# Fitting a minibinder to the side of a dTTP/UTP pyrophosphatase

On one side of this dTTP/UTP pyrophosphatase from Bacillota, an exposed helix runs between a long loop and a short stretch where another loop becomes a strand. Small hydrophobic side chains sit among charged and polar ones. An 89-residue minibinder covers this surface with its second and third helices.

The target: MKQTLILASGSPRRKELLQQLHIPFTVHVSTIEEIVNPSYTPSEVVMDLARQKAVDVASHHKEDIVLGADTVVVYGNRILGKPKTKQEAIETLTMLSGQKHQVLTGVAFVSNAKVHTFYEQTDVEFWPIEQDEIVQYVESGEPMDKAGSYGIQGLGAALVKKIEGDYFSVVGLPLSRTIRELKQYGFVY

The starting binder: MSEEEKEAKAKKVLEKGEADADKLLKDKPAIAKNAKEYMTVFHNFVVDEGHNEETEETAEEQAKFLKAKDKDAEKAYKKFAKELLDVYQ

Predicted complex (target, then binder):
Amino acid sequence: MKQTLILASGSPRRKELLQQLHIPFTVHVSTIEEIVNPSYTPSEVVMDLARQKAVDVASHHKEDIVLGADTVVVYGNRILGKPKTKQEAIETLTMLSGQKHQVLTGVAFVSNAKVHTFYEQTDVEFWPIEQDEIVQYVESGEPMDKAGSYGIQGLGAALVKKIEGDYFSVVGLPLSRTIRELKQYGFVY
Amino acid sequence: MSEEEKEAKAKKVLEKGEADADKLLKDKPAIAKNAKEYMTVFHNFVVDEGHNEETEETAEEQAKFLKAKDKDAEKAYKKFAKELLDVYQ
Repeated sequence: MKQTLILASGSPRRKELLQQLHIPFTVHVSTIEEIVNPSYTPSEVVMDLARQKAVDVASHHKEDIVLGADTVVVYGNRILGKPKTKQEAIETLTMLSGQKHQVLTGVAFVSNAKVHTFYEQTDVEFWPIEQDEIVQYVESGEPMDKAGSYGIQGLGAALVKKIEGDYFSVVGLPLSRTIRELKQYGFVY
Repeated sequence: MSEEEKEAKAKKVLEKGEADADKLLKDKPAIAKNAKEYMTVFHNFVVDEGHNEETEETAEEQAKFLKAKDKDAEKAYKKFAKELLDVYQ
């Protein structure tokens, strides 16, 4: 029997990324309360959270390949979360202005109880950004549901000077590597 | 033992393992849920594959993932995994 692919993520961005390839998959959102080990590095965090999401969904889907993912923004070895207030978003973007930061996306597959996990790191550099531009961007509301207080798609695209790595990983899923790893894991589409 | 009898026993082992996890981790429900998810995934694998080097290695790997979160979660999982593999010896 041919295994199906299940995306264990409620992220519209990850769904859209996979849809670009016209491969069949379904979505089953993980409902876990995420458990973070405080001694983990950022790469260990994203891989572990991707694993937790994939295993949760796999416990309900016996004969499928389940894909989980998690994305964090890192500056100075600190994980930057979603801003709680617009002022926090302004402070974060002021700190990142003209600087490099990292975006890490962890990916996990579960098939036949075996768990395969990897991550991708992409370096992102911002332009020097005038304070009034930061305020205007934050007032749009776009940063408020995004780690690091920005998104590379949409209005936040104007902030990014360059990247070194995988654009799709910054969006939320390292798409081409995910496909290469799926093929090695035995997925046929 | 027939495959149907093994599957029935394996299901009871899973139910017992889930109850043990709930008791041992009663004040850590998110961790208990995570341990039970690993138990379910492993149960389904062993029912299909039986007891072999691959299922033993998988149990060890999953125990390590749980150990990193909570020692009691690892303990409950290891007891469950051993009992399950014994059904398929």

Nothing here is measured in a lab: the structures and the effect of every swap are computed. In each round, a script makes a swap in the current lead, the best design up to that point.

## Helix 3, by the target's long loop and helix

The opening swap is A68G. The binder's A68 makes a backbone hydrogen bond to N37 in the target's long loop. The binder bearing A68G is predicted to engage the target more tightly than the starting design does.

The same bond persists, so the contacts don't explain the gain, though glycine may let the backbone settle more comfortably. G68 is carried forward.

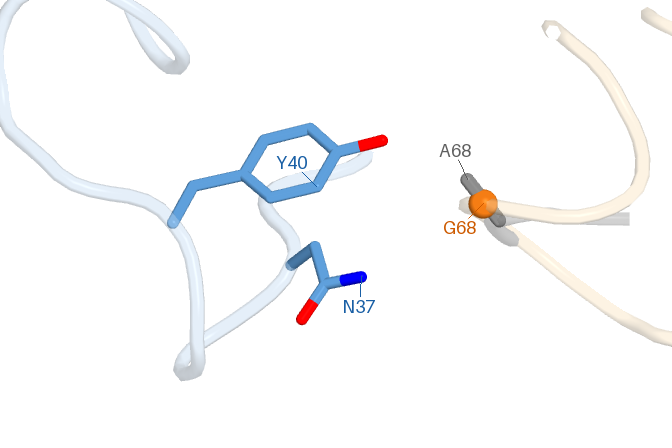
A68G beside target N37 and Y40, with the old side chain in gray, the new one in orange and target residues in blue. Throughout, dashed lines are the polar contacts of just the one model drawn; a bond that most other predictions lack is treated as absent in the text.

F65M replaces a ring that lies against target R51 and V115. The computed binding call is a large loss, and the lead keeps F65.

The variant has no reliable placement on the target. Methionine is hydrophobic but flexible, and may be too mobile to brace this spot.

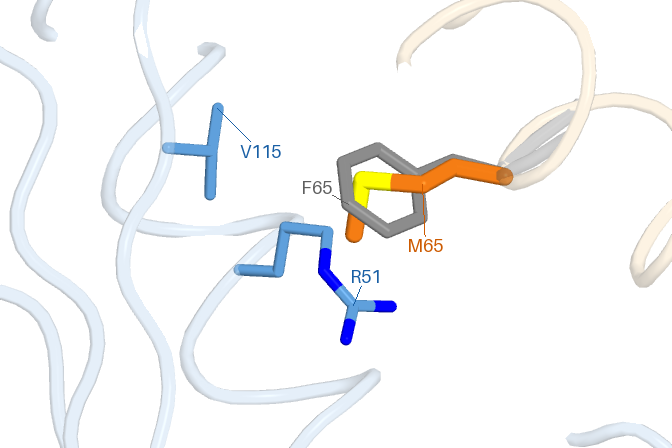
F65M laid onto the earlier design's pose, with target R51 and V115.

## Helix 2 against the target helix

T40S trims a methyl group from a threonine that rests on target S59. In this variant, predicted recognition of the target is far poorer than in the current lead, so T40 stays.

No convincing complex emerges, which suggests that the methyl group supplies a close fit that serine cannot.

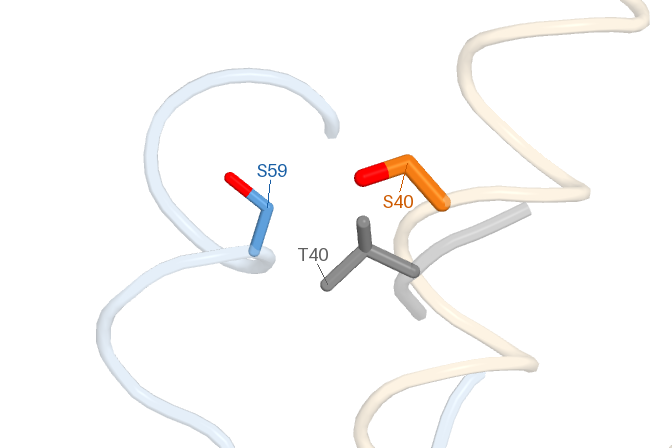
T40S next to target S59.

V41A shortens a valine nestled among target A58, S59 and A113. The resulting binder is expected to engage far less tightly than the current lead, and is dropped.

Its position on the target becomes uncertain. Valine spans the target's helix and short loop, and alanine probably leaves a gap between those small side chains.

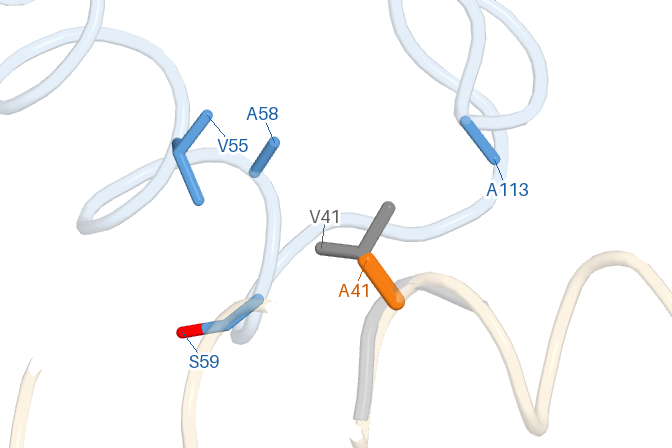
V41A laid onto the earlier design's pose, with target V55, A58, S59 and A113.

## Helix 2 along the long loop

N34H changes an asparagine that touches target I35. The predicted binding call is a large gain, and H34 joins the lead.

The histidine contacts target I32, I35 and Q52 and hydrogen-bonds to the backbone of E33, while the binder's A30 and K69 lose touch with I35. A compact polar ring seems to suit a site that offers both hydrophobic side chains and exposed backbone.

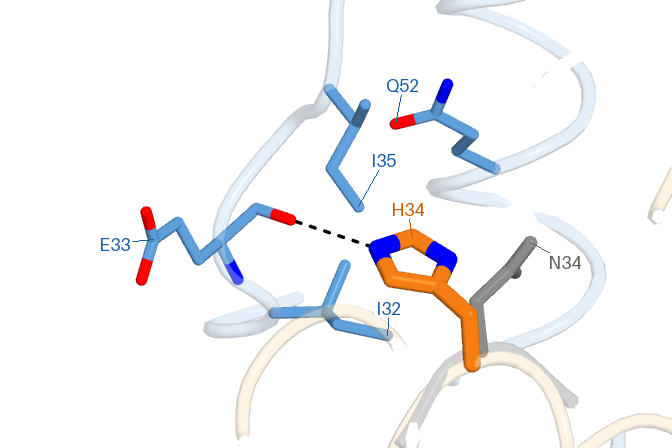
N34H among target I32, E33, I35 and Q52.

I31R puts a charge where an isoleucine leans on target I35. Modelled recognition is poorer than in the current lead, which keeps I31.

Arginine still reaches that target isoleucine, but is probably a less suitable partner for a purely hydrocarbon side chain.

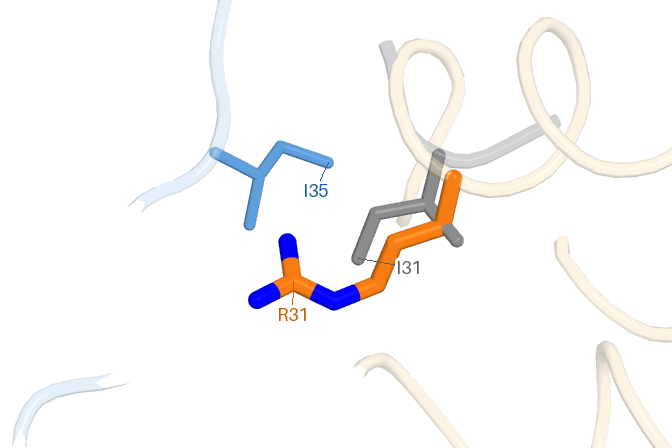
I31R next to target I35.

K33R exchanges one positive residue for another where lysine lies against target I32. This binder is predicted to hold the target less tightly than the current lead does, so K33 remains.

Arginine keeps that contact and adds a hydrogen bond to target T31 and a salt bridge with D56. The contacts don't explain the loss, a reminder that extra polar bonds need not help.

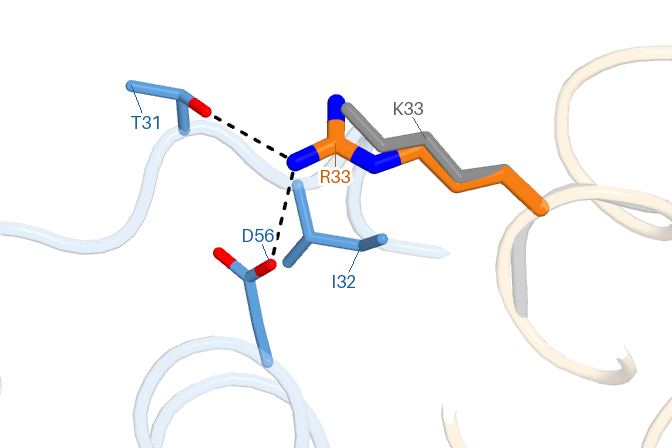
K33R with target T31, I32 and D56.

## The target's short loop

F45L replaces a ring covering target N112 and A113. The computed call is a large loss of binding, and the swap is discarded.

The variant cannot be placed with any certainty. Leucine may lack the reach and flat face needed to cover this loop.

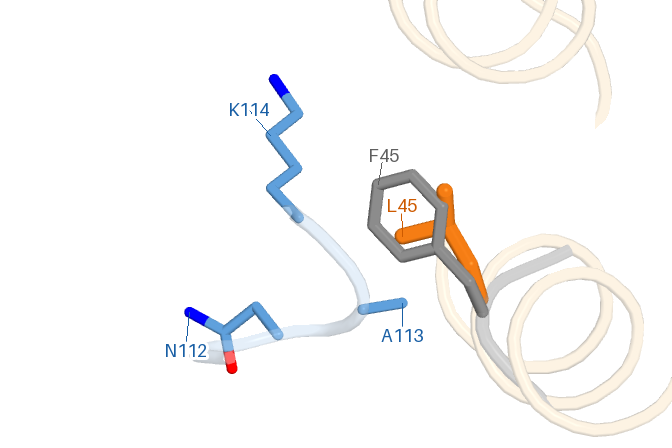
F45L beside target N112, A113 and K114.

## Around target E33, I35 and Q52

K69M removes a helix 3 lysine that forms a salt bridge with target D48 and touches Q52. Predicted recognition improves over the current lead, and M69 is carried forward.

Methionine gives up the salt bridge, stays against target Q52 and restores this position's contact with I35. Covering that hydrophobic side chain is plausibly worth more than an ion pair competing with water.

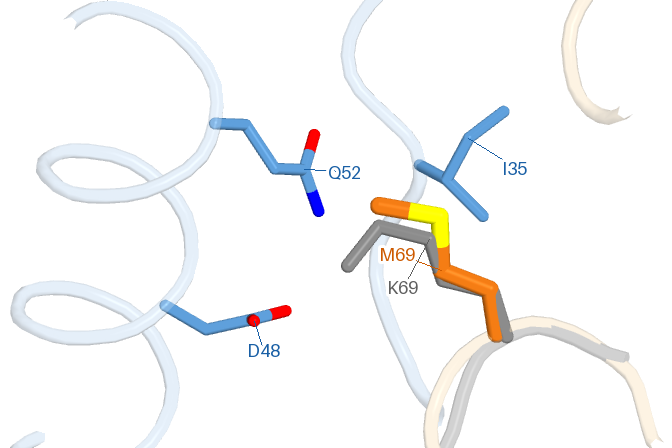
K69M with target I35, D48 and Q52.

H34Y enlarges the ring that now touches target I32 and Q52 and bonds to the E33 backbone. The binder bearing it is modelled to engage far less tightly than the current lead, so H34 stays.

Tyrosine preserves those contacts, reaches target I35 and hydrogen-bonds to Q52, but the binder's M69 loses its hold on I35. The larger ring may crowd a site shared by both binder helices.

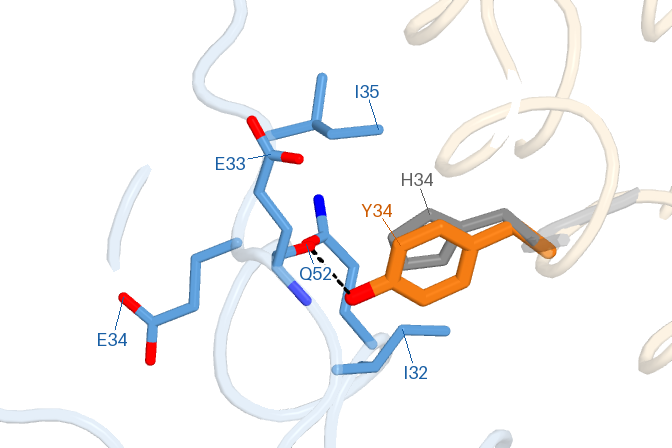
H34Y among target I32, E33, E34, I35 and Q52.

A30Y adds bulk where an alanine meets target E33. The predicted binding call is a loss, and the lead keeps A30.

Tyrosine finds no partner beyond the same glutamate, so its ring may simply have nothing useful to cover.

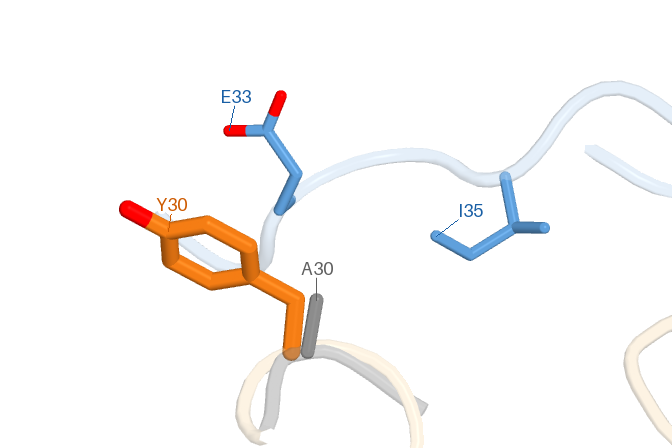
A30Y beside target E33 and I35.

## Charged residues on the target helix

F65Y adds a hydroxyl to the ring resting on target R51 and V115. Computed recognition is about equal to that of the current lead, which stands.

Tyrosine touches target R51 and D48 and hydrogen-bonds to D48, but leaves V115. Elsewhere, the binder's Y38 gains a hydrogen bond to target R51, and its M69 slips off Q52. These gains and losses may cancel.

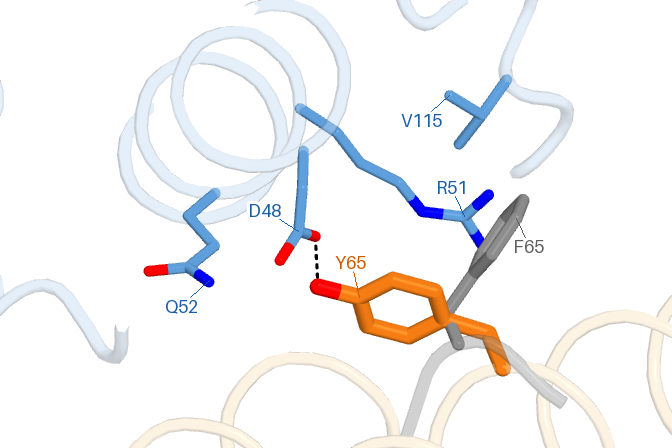
F65Y with target D48, R51, Q52 and V115.

F65H tries a smaller, polar ring in place of the phenylalanine against target R51 and V115. This binder is expected to engage about as tightly as the current lead, and is not adopted.

Histidine lies along target R51 and hydrogen-bonds to it, perhaps making up for the lost V115 contact.

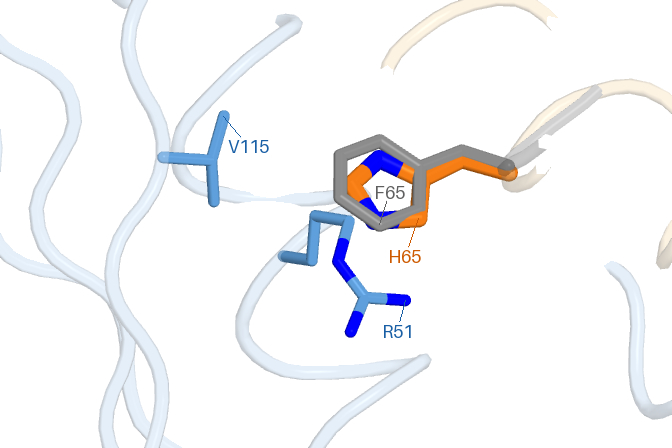
F65H beside target R51 and V115.

E37N neutralizes a helix 2 glutamate that touches target S59 and the similarly charged D56. The predicted binding call is essentially no change, so E37 stays.

Asparagine keeps both neighbors and hydrogen-bonds to each. The chemistry looks tidier, but the original repulsion apparently costs little.

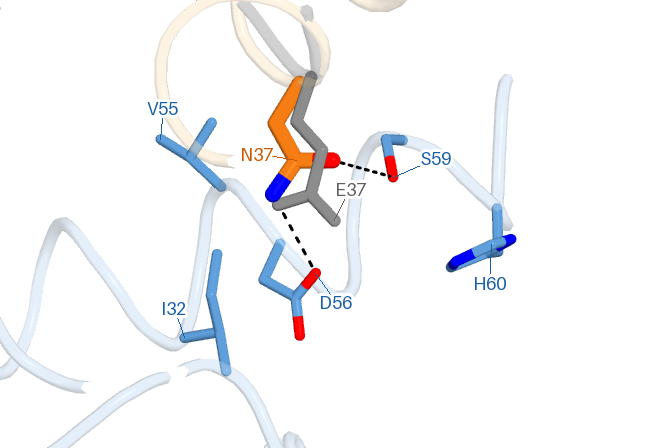
E37N with target I32, V55, D56, S59 and H60.

E37P puts proline in place of the same glutamate, against target D56 and S59. Modelled recognition roughly matches the current lead, which is retained.

Proline contacts target V55 and D56, while the binder's A30 and K33 part from target E33 and I32. Proline often strains helices, so this position appears quite forgiving.

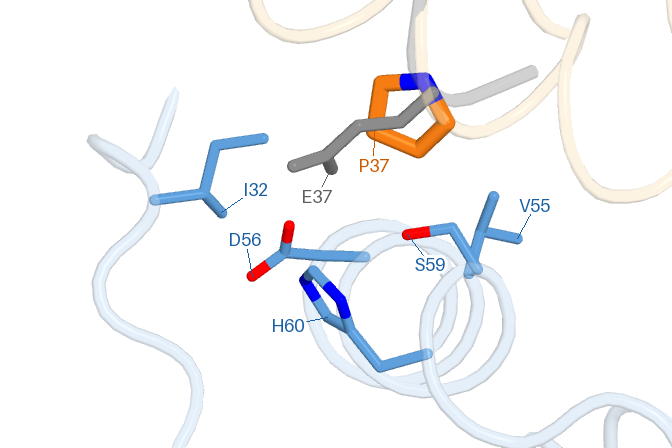
E37P with target I32, V55, D56, S59 and H60.

## Helix 3 beside the target strand

E54D shortens a glutamate that lies along target K114 and forms a salt bridge with it. The binder bearing E54D is predicted to engage about as tightly as the current lead, so E54 remains.

Aspartate loses the close packing but keeps the salt bridge, suggesting that length matters little here.

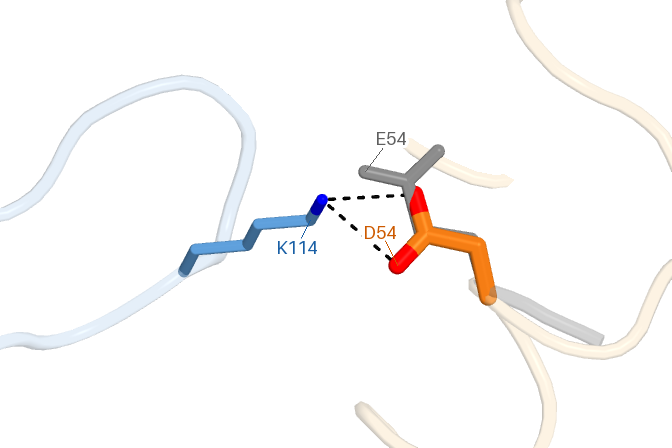
E54D next to target K114.

F65V trades the ring touching target R51 and V115 for a short, branched side chain. The computed binding call is no real change, and the lead keeps F65.

Valine touches only target R51, so neither a ring nor the V115 contact seems essential. Valine and the rings are all less flexible than methionine, which may be what matters.

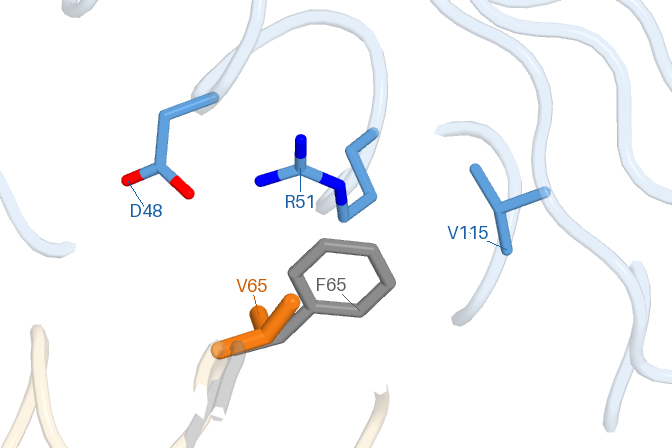
F65V with target D48, R51 and V115.

## The whole interface

The best design carries N34H/A68G/K69M. It is predicted to bind far better than the start, with a confidently modelled interface.

Its sequence: MSEEEKEAKAKKVLEKGEADADKLLKDKPAIAKHAKEYMTVFHNFVVDEGHNEETEETAEEQAKFLKGMDKDAEKAYKKFAKELLDVYQ

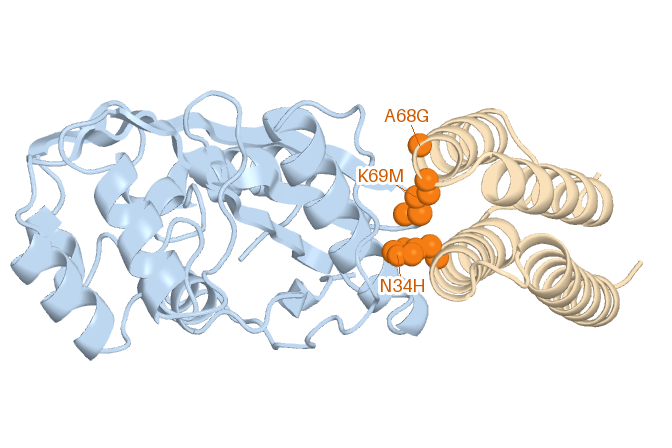
The final complex, with the target in pale blue, the binder in pale orange and side chains that differ from the start as orange spheres.

The predictions favor a close-fitting helix 2: threonine at binder position 40 against target S59, valine at 41 between A58 and A113, and phenylalanine at 45 over the short loop. Along the target's long loop, they favor a compact, hydrogen-bonding histidine at binder position 34, hydrophobic side chains at 31 and 69 to cover target I35, and glycine at 68.

There is more predicted freedom at binder positions 37, which accepts asparagine or proline, 54, which takes either acid, and 65, which tolerates the rings tried or valine. The predictions argue against shrinking 40, 41 or 45, and against tyrosine at 30 or 34, arginine at 31 or 33, and methionine at 65. On this surface, they tend to favor a snug fit over extra hydrogen bonds and salt bridges.